Q: An aspartate sits among the hydrophobic side chains of a mostly helical site on UPF0122 protein MYPE4850, from Malacoplasma penetrans. How does an antibody Fv engage it?

The target: MKELDLSQISLLIDFYGNLLTDKQLQNLIDYYFNDLSLSEIAANNNVSRTAIHDSIKKSKNELEQFENKLKFIYRFNLRKEIYKQIKDNNLLDQLLETEVEQLWKTK

The starting Fv: VH: QVQLVQSGAEVKKPGASVKVSCKASGYISIADTFHWVRQAPGQGLEWMGRIYLFVDYTKYAPRLQDRVTMTRDTSTSTVYMELSSLRSEDTAVYYCARELRYYTAYWGQGTTVTVSS VL: DVVMTQSPLSLPVTLGQPASISCKSSQSLVSILGKTYLNWFQQRPGQSPRRLIYWASNRASGVPDRFSGSGSGTDFTLKISRVEAEDVGVYYCMQSSQTSYTFGQGTRLEIK

Here is the predicted structure of the unmutated complex.
């Protein structure tokens, strides 16, 4: 099974984390960024290791399907290239504020 | 758990340079930014500049822009602040601060830089 | 440059009594998205600053209910309903509505 690049999963969470349940998202963060094993996550949540594995796999697939349909990351990468050409720092800062506001927020 | 850990204290001569590091842990968004803030003994807080970890955009306080350089290493989630042409008035505690989505959330422990002849 | 002006600069308070700190900005802190980028920080002796309030009135995680922020536009207030011994320190307002931070001068809170 191909592992997602950590930068790739981070982008998916940034743009689409609001479309996942809090539990789905916490499991992804624990596994990919807090370096917990499936067994450790399972113990912490009082569920089987298989349940956590299935949750992570399902959540990854859902995030990928969101990007396949909506292309928010693809379009963001296009805008990043355009932003490099902007000389007015005040305008650039305003644009970056709009990019950040729509991303998933930790509660 | 998000934490910011800074490099250790430095003693420098006038005219030298100092480079302070700040390592972040935990989930890091494309929108996260880092700030450097210093505090001279008995004085208030002075903002020095900001840097994004994942986007090539850096801004410096006008007072310091000729002497300060901020850089990043995305592979280690580390940001750096380098201050050149040091003077005695640069003696201060230097803090990094992590702004998550325009909510400044976390501060490093501070790095004391002493500039003396 | 956005200038942030705090008052008072020194604030002696009796334990259990309320405290109030004012902060004024030289221009509006409201962004194009309607957020008011005014923050309050506390710095206890010998420690790093910690955030108390963001977006003018939102308490940061772990901050006691006795701390509250208010205000809009250019005039802001931090209130401590009942001062405790652990509240000793310097309080700073800070704006983040521009690409740069600007701090107030700080208000030193001391127990009488």
């Amino acid at each position: 099974m191909k592992e997602l690049d950590l930068s790739q999963i981070s982008l998916l969470i940034d743009f689409y984390g609001n479309l996942l349940t809090d539990k789905q998202l916490q499991n992804l963060i624990d596994y990919y960024f807090n370096d917990l094993s499936l067994s450790e996550i399972a113990a912490n949540n009082n569920v089987s290791r298989t349940a956590i594995h299935d949750s992570i796999k399902k959540s990854k697939n859902e995030l990928e399907q969101f990007e396949n349909k909506l292309k928010f990351i693809y379009r963001f990468n296009l805008r990043k290239e355009i932003y490099k050409q902007i000389k007015d720092n005040n305008l650039l800062d305003q644009l970056l504020e709009t990019e950040v506001e729509q991303l998933w927020k930790t509660k | 758990q998000v934490q910011l850990v800074q490099s250790g204290a430095e003693v420098k001569k006038p005219g030298a340079s100092v480079k302070v590091s700040c390592k972040a842990s935990g989930y890091i968004s494309i929108a996260d930014t880092f700030h450097w803030v210093r505090q001279a003994p008995g004085q208030g807080l002075e903002w020095m500049g900001r840097i994004y970890l994942f986007v090539d955009y850096t801004k410096y306080a006008p007072r310091l822009q000729d002497r300060v350089t901020m850089t990043r290493d995305t592979s280690t989630s580390t940001v750096y602040m380098e201050l050149s042409s040091l003077r005695s008035e640069d003696t201060a505690v230097y803090y990094c601060a992590r702004e998550l989505r325009y909510y400044t959330a976390y501060w490093g422990q501070g790095t004391t830089v002493t500039v003396s002849s | 440059d956005v200038v942030m002006t705090q008052s008072p600069l020194s604030l002696p308070v009796t334990l259990g009594q309320p405290a109030s700190i004012s902060c004024k900005s030289s221009q509006s802190l409201v962004s194009i998205l309607g957020k008011t980028y005014l923050n309050w920080f506390q710095q206890r002796p010998g420690q790093s600053p910690r955030r108390l309030i963001y977006w003018a009135s939102n308490r940061a995680s772990g901050v006691p209910d006795r701390f509250s922020g208010s205000g809009s536009g250019t005039d802001f207030t931090l209130k401590i309903s009942r001062v405790e011994a652990e509240d000793v320190g310097v309080y700073y307002c800070m704006q983040s509505s521009q690409t740069s931070y600007t701090f107030g001068q700080g208000t030193r809170l001391e127990i009488k």

A: That aspartate, D14, hydrogen-bonds with VH Y27, VH S29 and the backbone of VH I30, all in CDR-H1. Other loops meet the helix carrying D93 and E97. Binder residues are marked VH or VL, unmarked ones are the target's, and numbering is sequential along each chain. All structures and binding effects here are computed, with none tested experimentally.

Q: Is binding better after VH I28T, or not?

A: Not better; it is predicted to be unchanged. Either residue hydrogen-bonds to S10 through its backbone, so the side chain probably matters little.

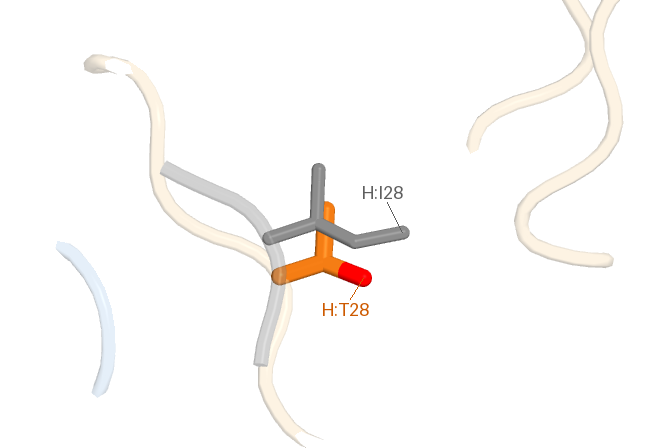
VH I28T is shown without target neighbors; close-ups color old side chains gray, new ones orange and any target residues blue. Each close-up shows one of several predicted models, with close polar atoms joined by dashes; the text counts only contacts that most of the models share.

Q: What would you expect VL I32F to do to binding?

A: Probably strengthen it. In CDR-L1, isoleucine rests against Q94, while phenylalanine also reaches T98, its broad ring apparently covering more of the helix. This candidate becomes the incumbent, the base for further replacements.

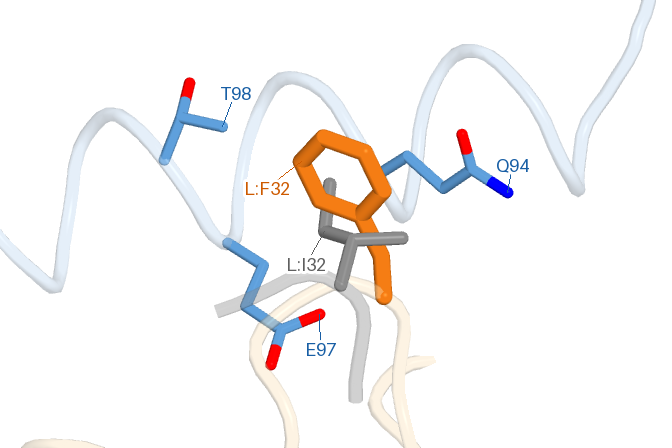
VL I32F appears with Q94, E97 and T98.

Q: Would VL T99S hurt the binder's grip?

A: No, predicted binding holds steady. Serine keeps this CDR-L3 position against D93 and adds a hydrogen bond, which may only replace one with water. The incumbent stays, as it does after any tie.

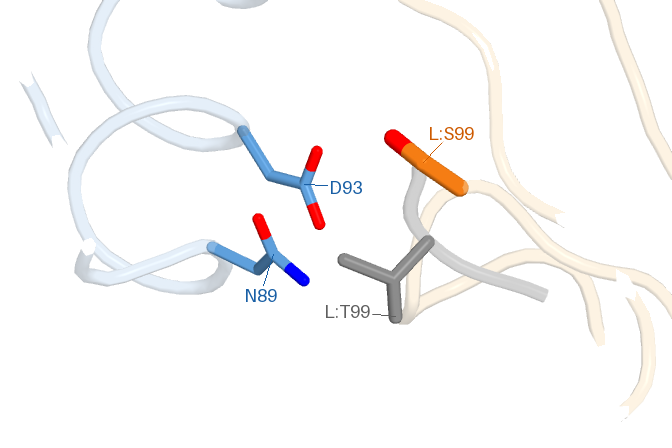
VL T99S appears with N89 and D93.

Q: Should I prioritize VL F32S?

A: No, predicted binding falls. Serine loses the ring's contacts with Q94 and T98, and the pose shifts, suggesting that this packing is useful.

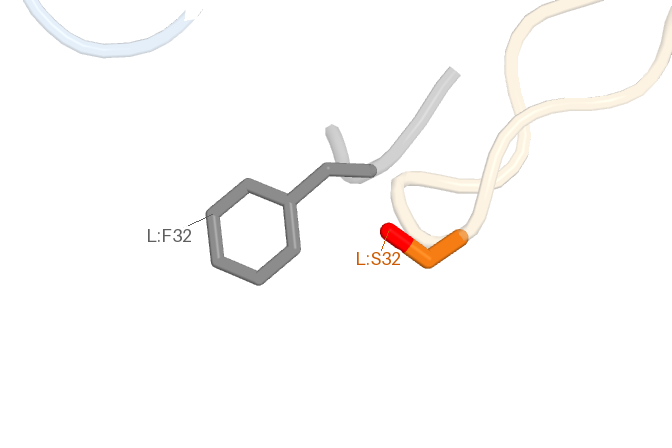
VL F32S is shown with the old binder overlaid on the new pose.

Q: Does combining VH A31I, VH Y57M and VH R101G enhance binding?

A: No, modeled binding is unaltered, though the Fv moves. Isoleucine trades V100 for a wider patch including L96 and W104. Methionine keeps L92 and L96 but loses the D93 hydrogen bond, and glycine gives up arginine's salt bridge to D14. Gains and losses may cancel.

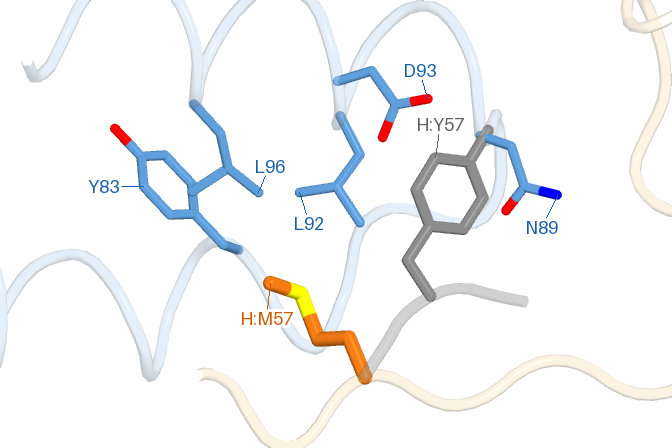
VH Y57M appears with Y83, L92, D93 and L96.

Q: Is binding better after VH V55L, or not?

A: Better, the predictions say, and this becomes the incumbent. In CDR-H2, valine grazes L96 and leucine only grazes F76 and K80, which explains little. The benefit may be indirect, as VH Y27 gains contact with I29 and VH F54 with L6.

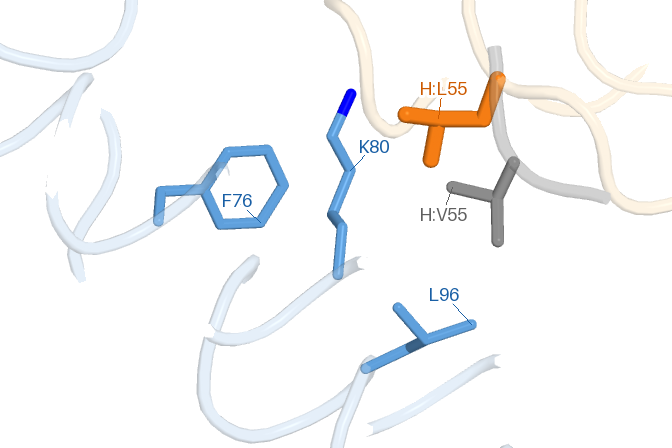
VH V55L appears with F76, K80 and L96.

Q: What effect, if any, would you expect from VH I30Q?

A: Probably weaker binding. Glutamine preserves the backbone bond to D14 and contact with L11 and L103, but loses F76. A polar amide seems poorly suited to these greasy neighbors.

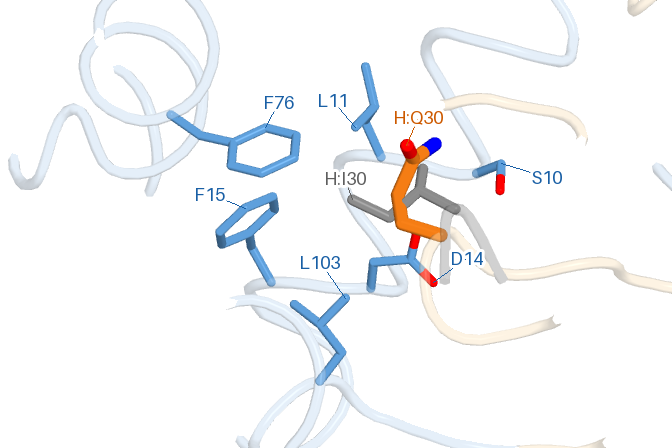
VH I30Q appears with L11, D14, F76 and L103.

Q: Would VH F54D hurt the grip?

A: Yes, it is expected to weaken binding. The CDR-H2 ring lies against L6, S7 and S10, whereas aspartate merely brushes K80. A short, charged side chain likely cannot replace that packing.

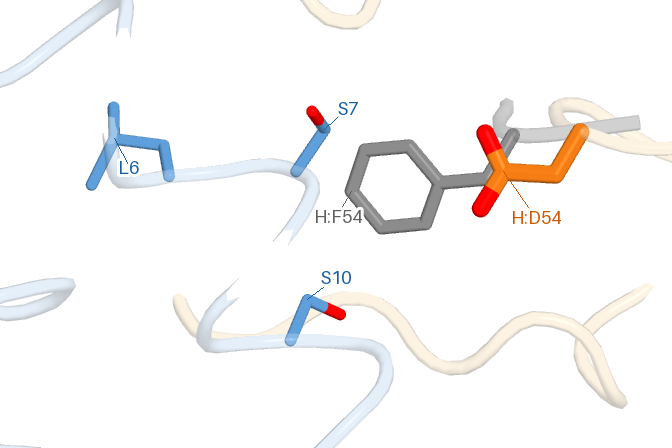
VH F54D appears with L6, S7 and S10.

Q: Should I prioritize a candidate with VH I30L, VH L55F and VL Y37R?

A: No, predicted binding falls. VH L30 loses F76, while VH F55 settles against F76, K80 and L96. Arginine swaps tyrosine's hydrogen bond and packing with E97 for a salt bridge. No single replacement can be blamed.

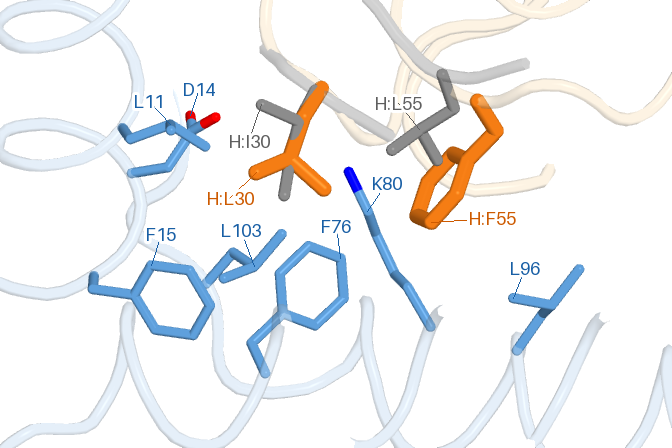
VH I30L and VH L55F appear with L11, D14, F76, K80 and L96.

Q: Do VH F54E, VL S31N and VL Y37K together enhance binding?

A: No, they reduce modeled binding and move the pose. Glutamate abandons L6, S7 and S10, as aspartate does, and asparagine loses serine's hydrogen bond to E97. Lysine forms salt bridges with E97 and E101, apparently without making up for the losses.

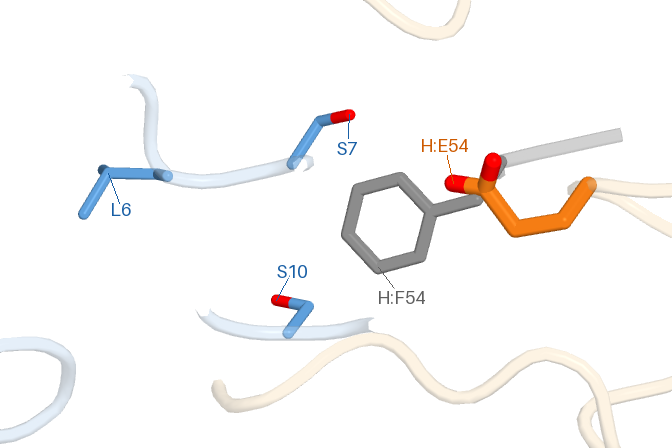
VH F54E appears with L6, S7 and S10.

Q: Is binding better after VH S29F, VH I30L and VL L33Y, or not?

A: Not; it is predicted to be far worse. Phenylalanine reaches F33 and W104 but cannot keep serine's hydrogen bond to D14. VH L30 loses F76 and L103, and VL Y33 leaves E97. In the altered pose VH Y27 also loses its D14 bond, so disruption around that aspartate is a plausible cause.

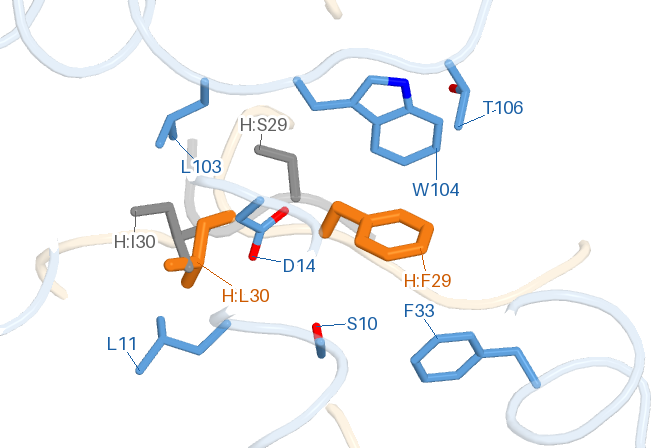
VH I30L and VH S29F appear with L11, D14, F33 and W104.

Q: What would you expect VH Y103S to do to binding?

A: Probably nothing. This CDR-H3 tyrosine only skims K105, and serine makes no lasting contact, so little seems at stake.

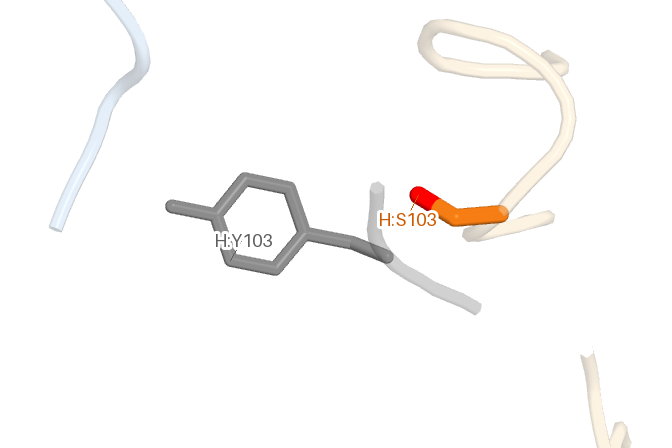
VH Y103S is shown with the old binder overlaid on the new pose.

Q: Would VH G26D hurt the grip?

A: Yes, predicted binding weakens. Glycine lightly touches F33 and N34, while aspartate finds no steady partner. The Fv shifts, and VH Y27 loses its hydrogen bonds to S10 and D14. Glycine's small size or flexibility may help seat the loop.

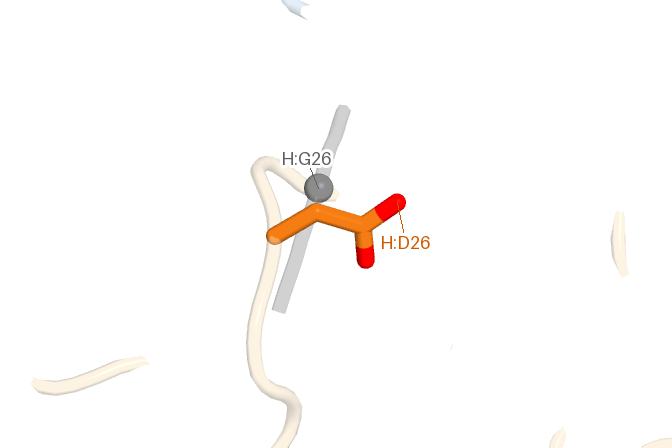
VH G26D is shown with the old binder overlaid on the new pose.

Q: Should I prioritize VH K59Q?

A: There is no particular reason to, since computed binding is unchanged. A CDR-H2 salt bridge to D93 gives way to a hydrogen bond with N89, so that charge pair looks dispensable.

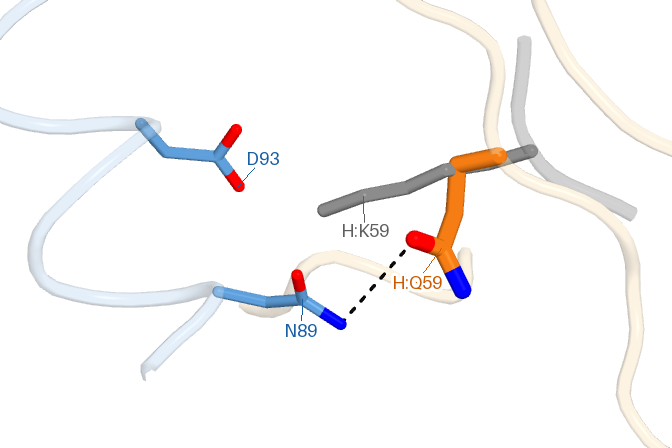
VH K59Q appears with N89 and D93.

Q: Does combining VH R101Y, VH Y103T and VL T99K enhance binding?

A: Yes, predicted binding improves, and all three join the incumbent. VH Y101 keeps arginine's packing against V100 and K105 but drops its hydrogen bond to the W104 backbone. Neither VH T103 nor VL K99 holds a steady contact, the latter giving up N89 and N90. However, VL Q98 now engages N90 and D93, and VH Y27 reaches T106. The gain may be indirect, and no one replacement can claim it.

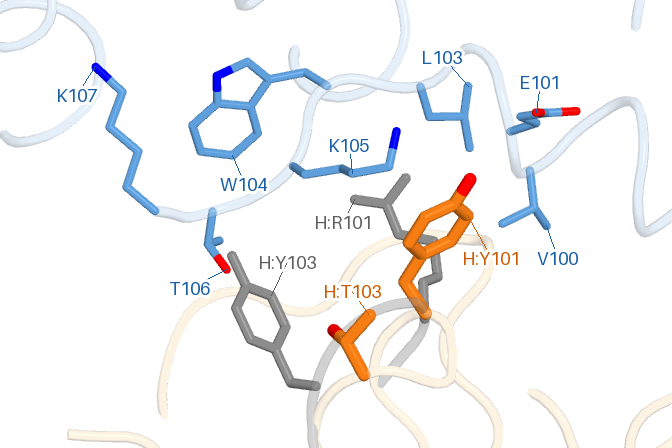
VH R101Y and VH Y103T appear with V100, W104, K105 and T106.

Q: Is binding better after VH A31F, or not?

A: Not better; it is modeled as about equal. Alanine touches V100, and phenylalanine adds F76, E99 and L103. Meanwhile VH Y27 loses W104 and T106, perhaps offsetting the extra packing.

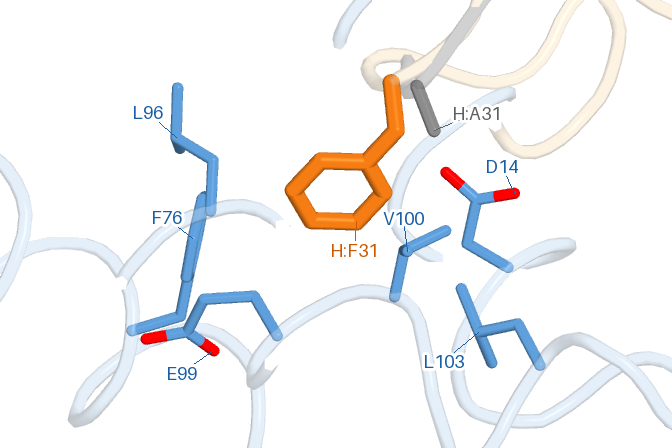
VH A31F appears with F76, E99, V100 and L103.

Q: What effect, if any, would you expect from VH Y27H?

A: Probably weaker binding. Histidine retains S10, I13, I29, F33 and W104, but loses T106 and the hydrogen bonding to D14. Tyrosine's longer, hydroxyl-tipped side chain seems better able to reach the aspartate.

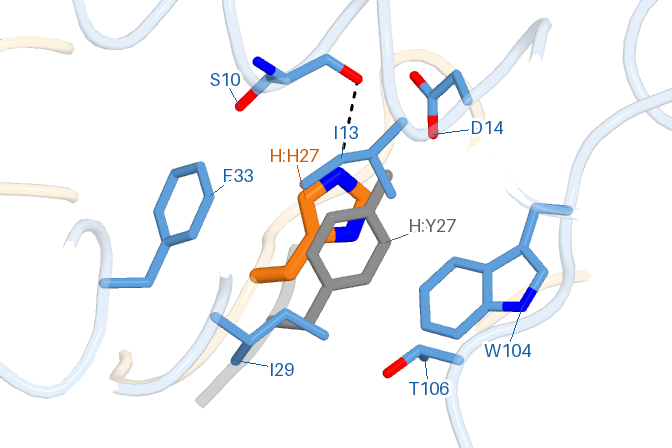
VH Y27H appears with S10, I13, D14, F33 and W104.

Q: Would VH T103Y hurt the grip?

A: No, binding is expected to hold steady. Threonine has no stable partner, and the restored tyrosine just grazes T106. This suggests the earlier trio's gain comes from VH R101Y, VL T99K or both.

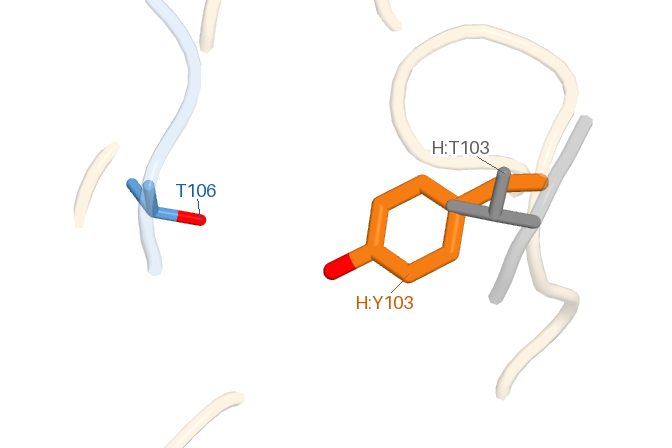
VH T103Y appears with T106.

Q: Should I prioritize a candidate with VH I30W, VL F32T and VL L33N?

A: Not especially; predicted binding is level. Tryptophan keeps isoleucine's partners and extends to L96, E99 and V100. The VL replacements exchange packing along the helix for hydrogen bonds to Q94 and E97. A gain in one loop could be masking a loss in the other.

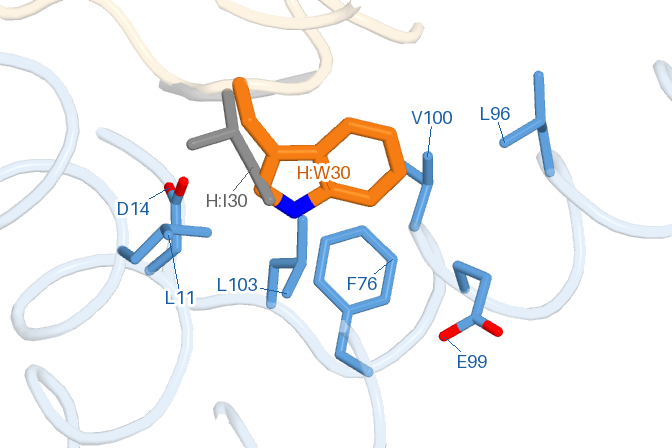
VH I30W appears with L11, F76, L96, V100 and L103.

Q: Which design comes out best overall?

A: The incumbent, carrying VH V55L, VH R101Y, VH Y103T, VL I32F and VL T99K. It is predicted to bind far better than the start, with moderate confidence in the modeled interface.

Its sequence: VH: QVQLVQSGAEVKKPGASVKVSCKASGYISIADTFHWVRQAPGQGLEWMGRIYLFLDYTKYAPRLQDRVTMTRDTSTSTVYMELSSLRSEDTAVYYCARELYYTTAYWGQGTTVTVSS VL: DVVMTQSPLSLPVTLGQPASISCKSSQSLVSFLGKTYLNWFQQRPGQSPRRLIYWASNRASGVPDRFSGSGSGTDFTLKISRVEAEDVGVYYCMQSSQKSYTFGQGTRLEIK

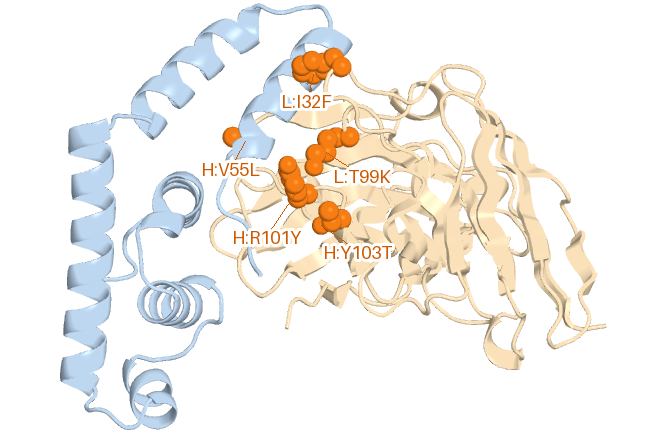
The final complex shows the target in pale blue, the binder in pale orange and the changed side chains as orange spheres.

Q: What does this target want from a binder?

A: The predictions favor a CDR-H1 arranged around D14, with tyrosine at VH 27 and serine at VH 29 for hydrogen bonding, glycine at VH 26, and a hydrophobic residue at VH 30 that reaches L11, F76 and L103. Isoleucine does so, while leucine, seen only in combinations, misses F76.

Around that core they favor phenylalanine at VH 54 against L6, S7 and S10, leucine at VH 55 by F76, and phenylalanine at VL 32 across Q94 and T98. Tyrosines at VL 37 against E97 and VH 101 against V100 and K105 also look suitable, though that evidence comes from combined replacements.

They disfavor acids at VH 26 or VH 54, glutamine at VH 30, serine at VL 32, and changes that pull VH Y27 off D14. Extra salt bridges or bulk bring no dependable predicted gain, so judge each new contact alongside what it displaces.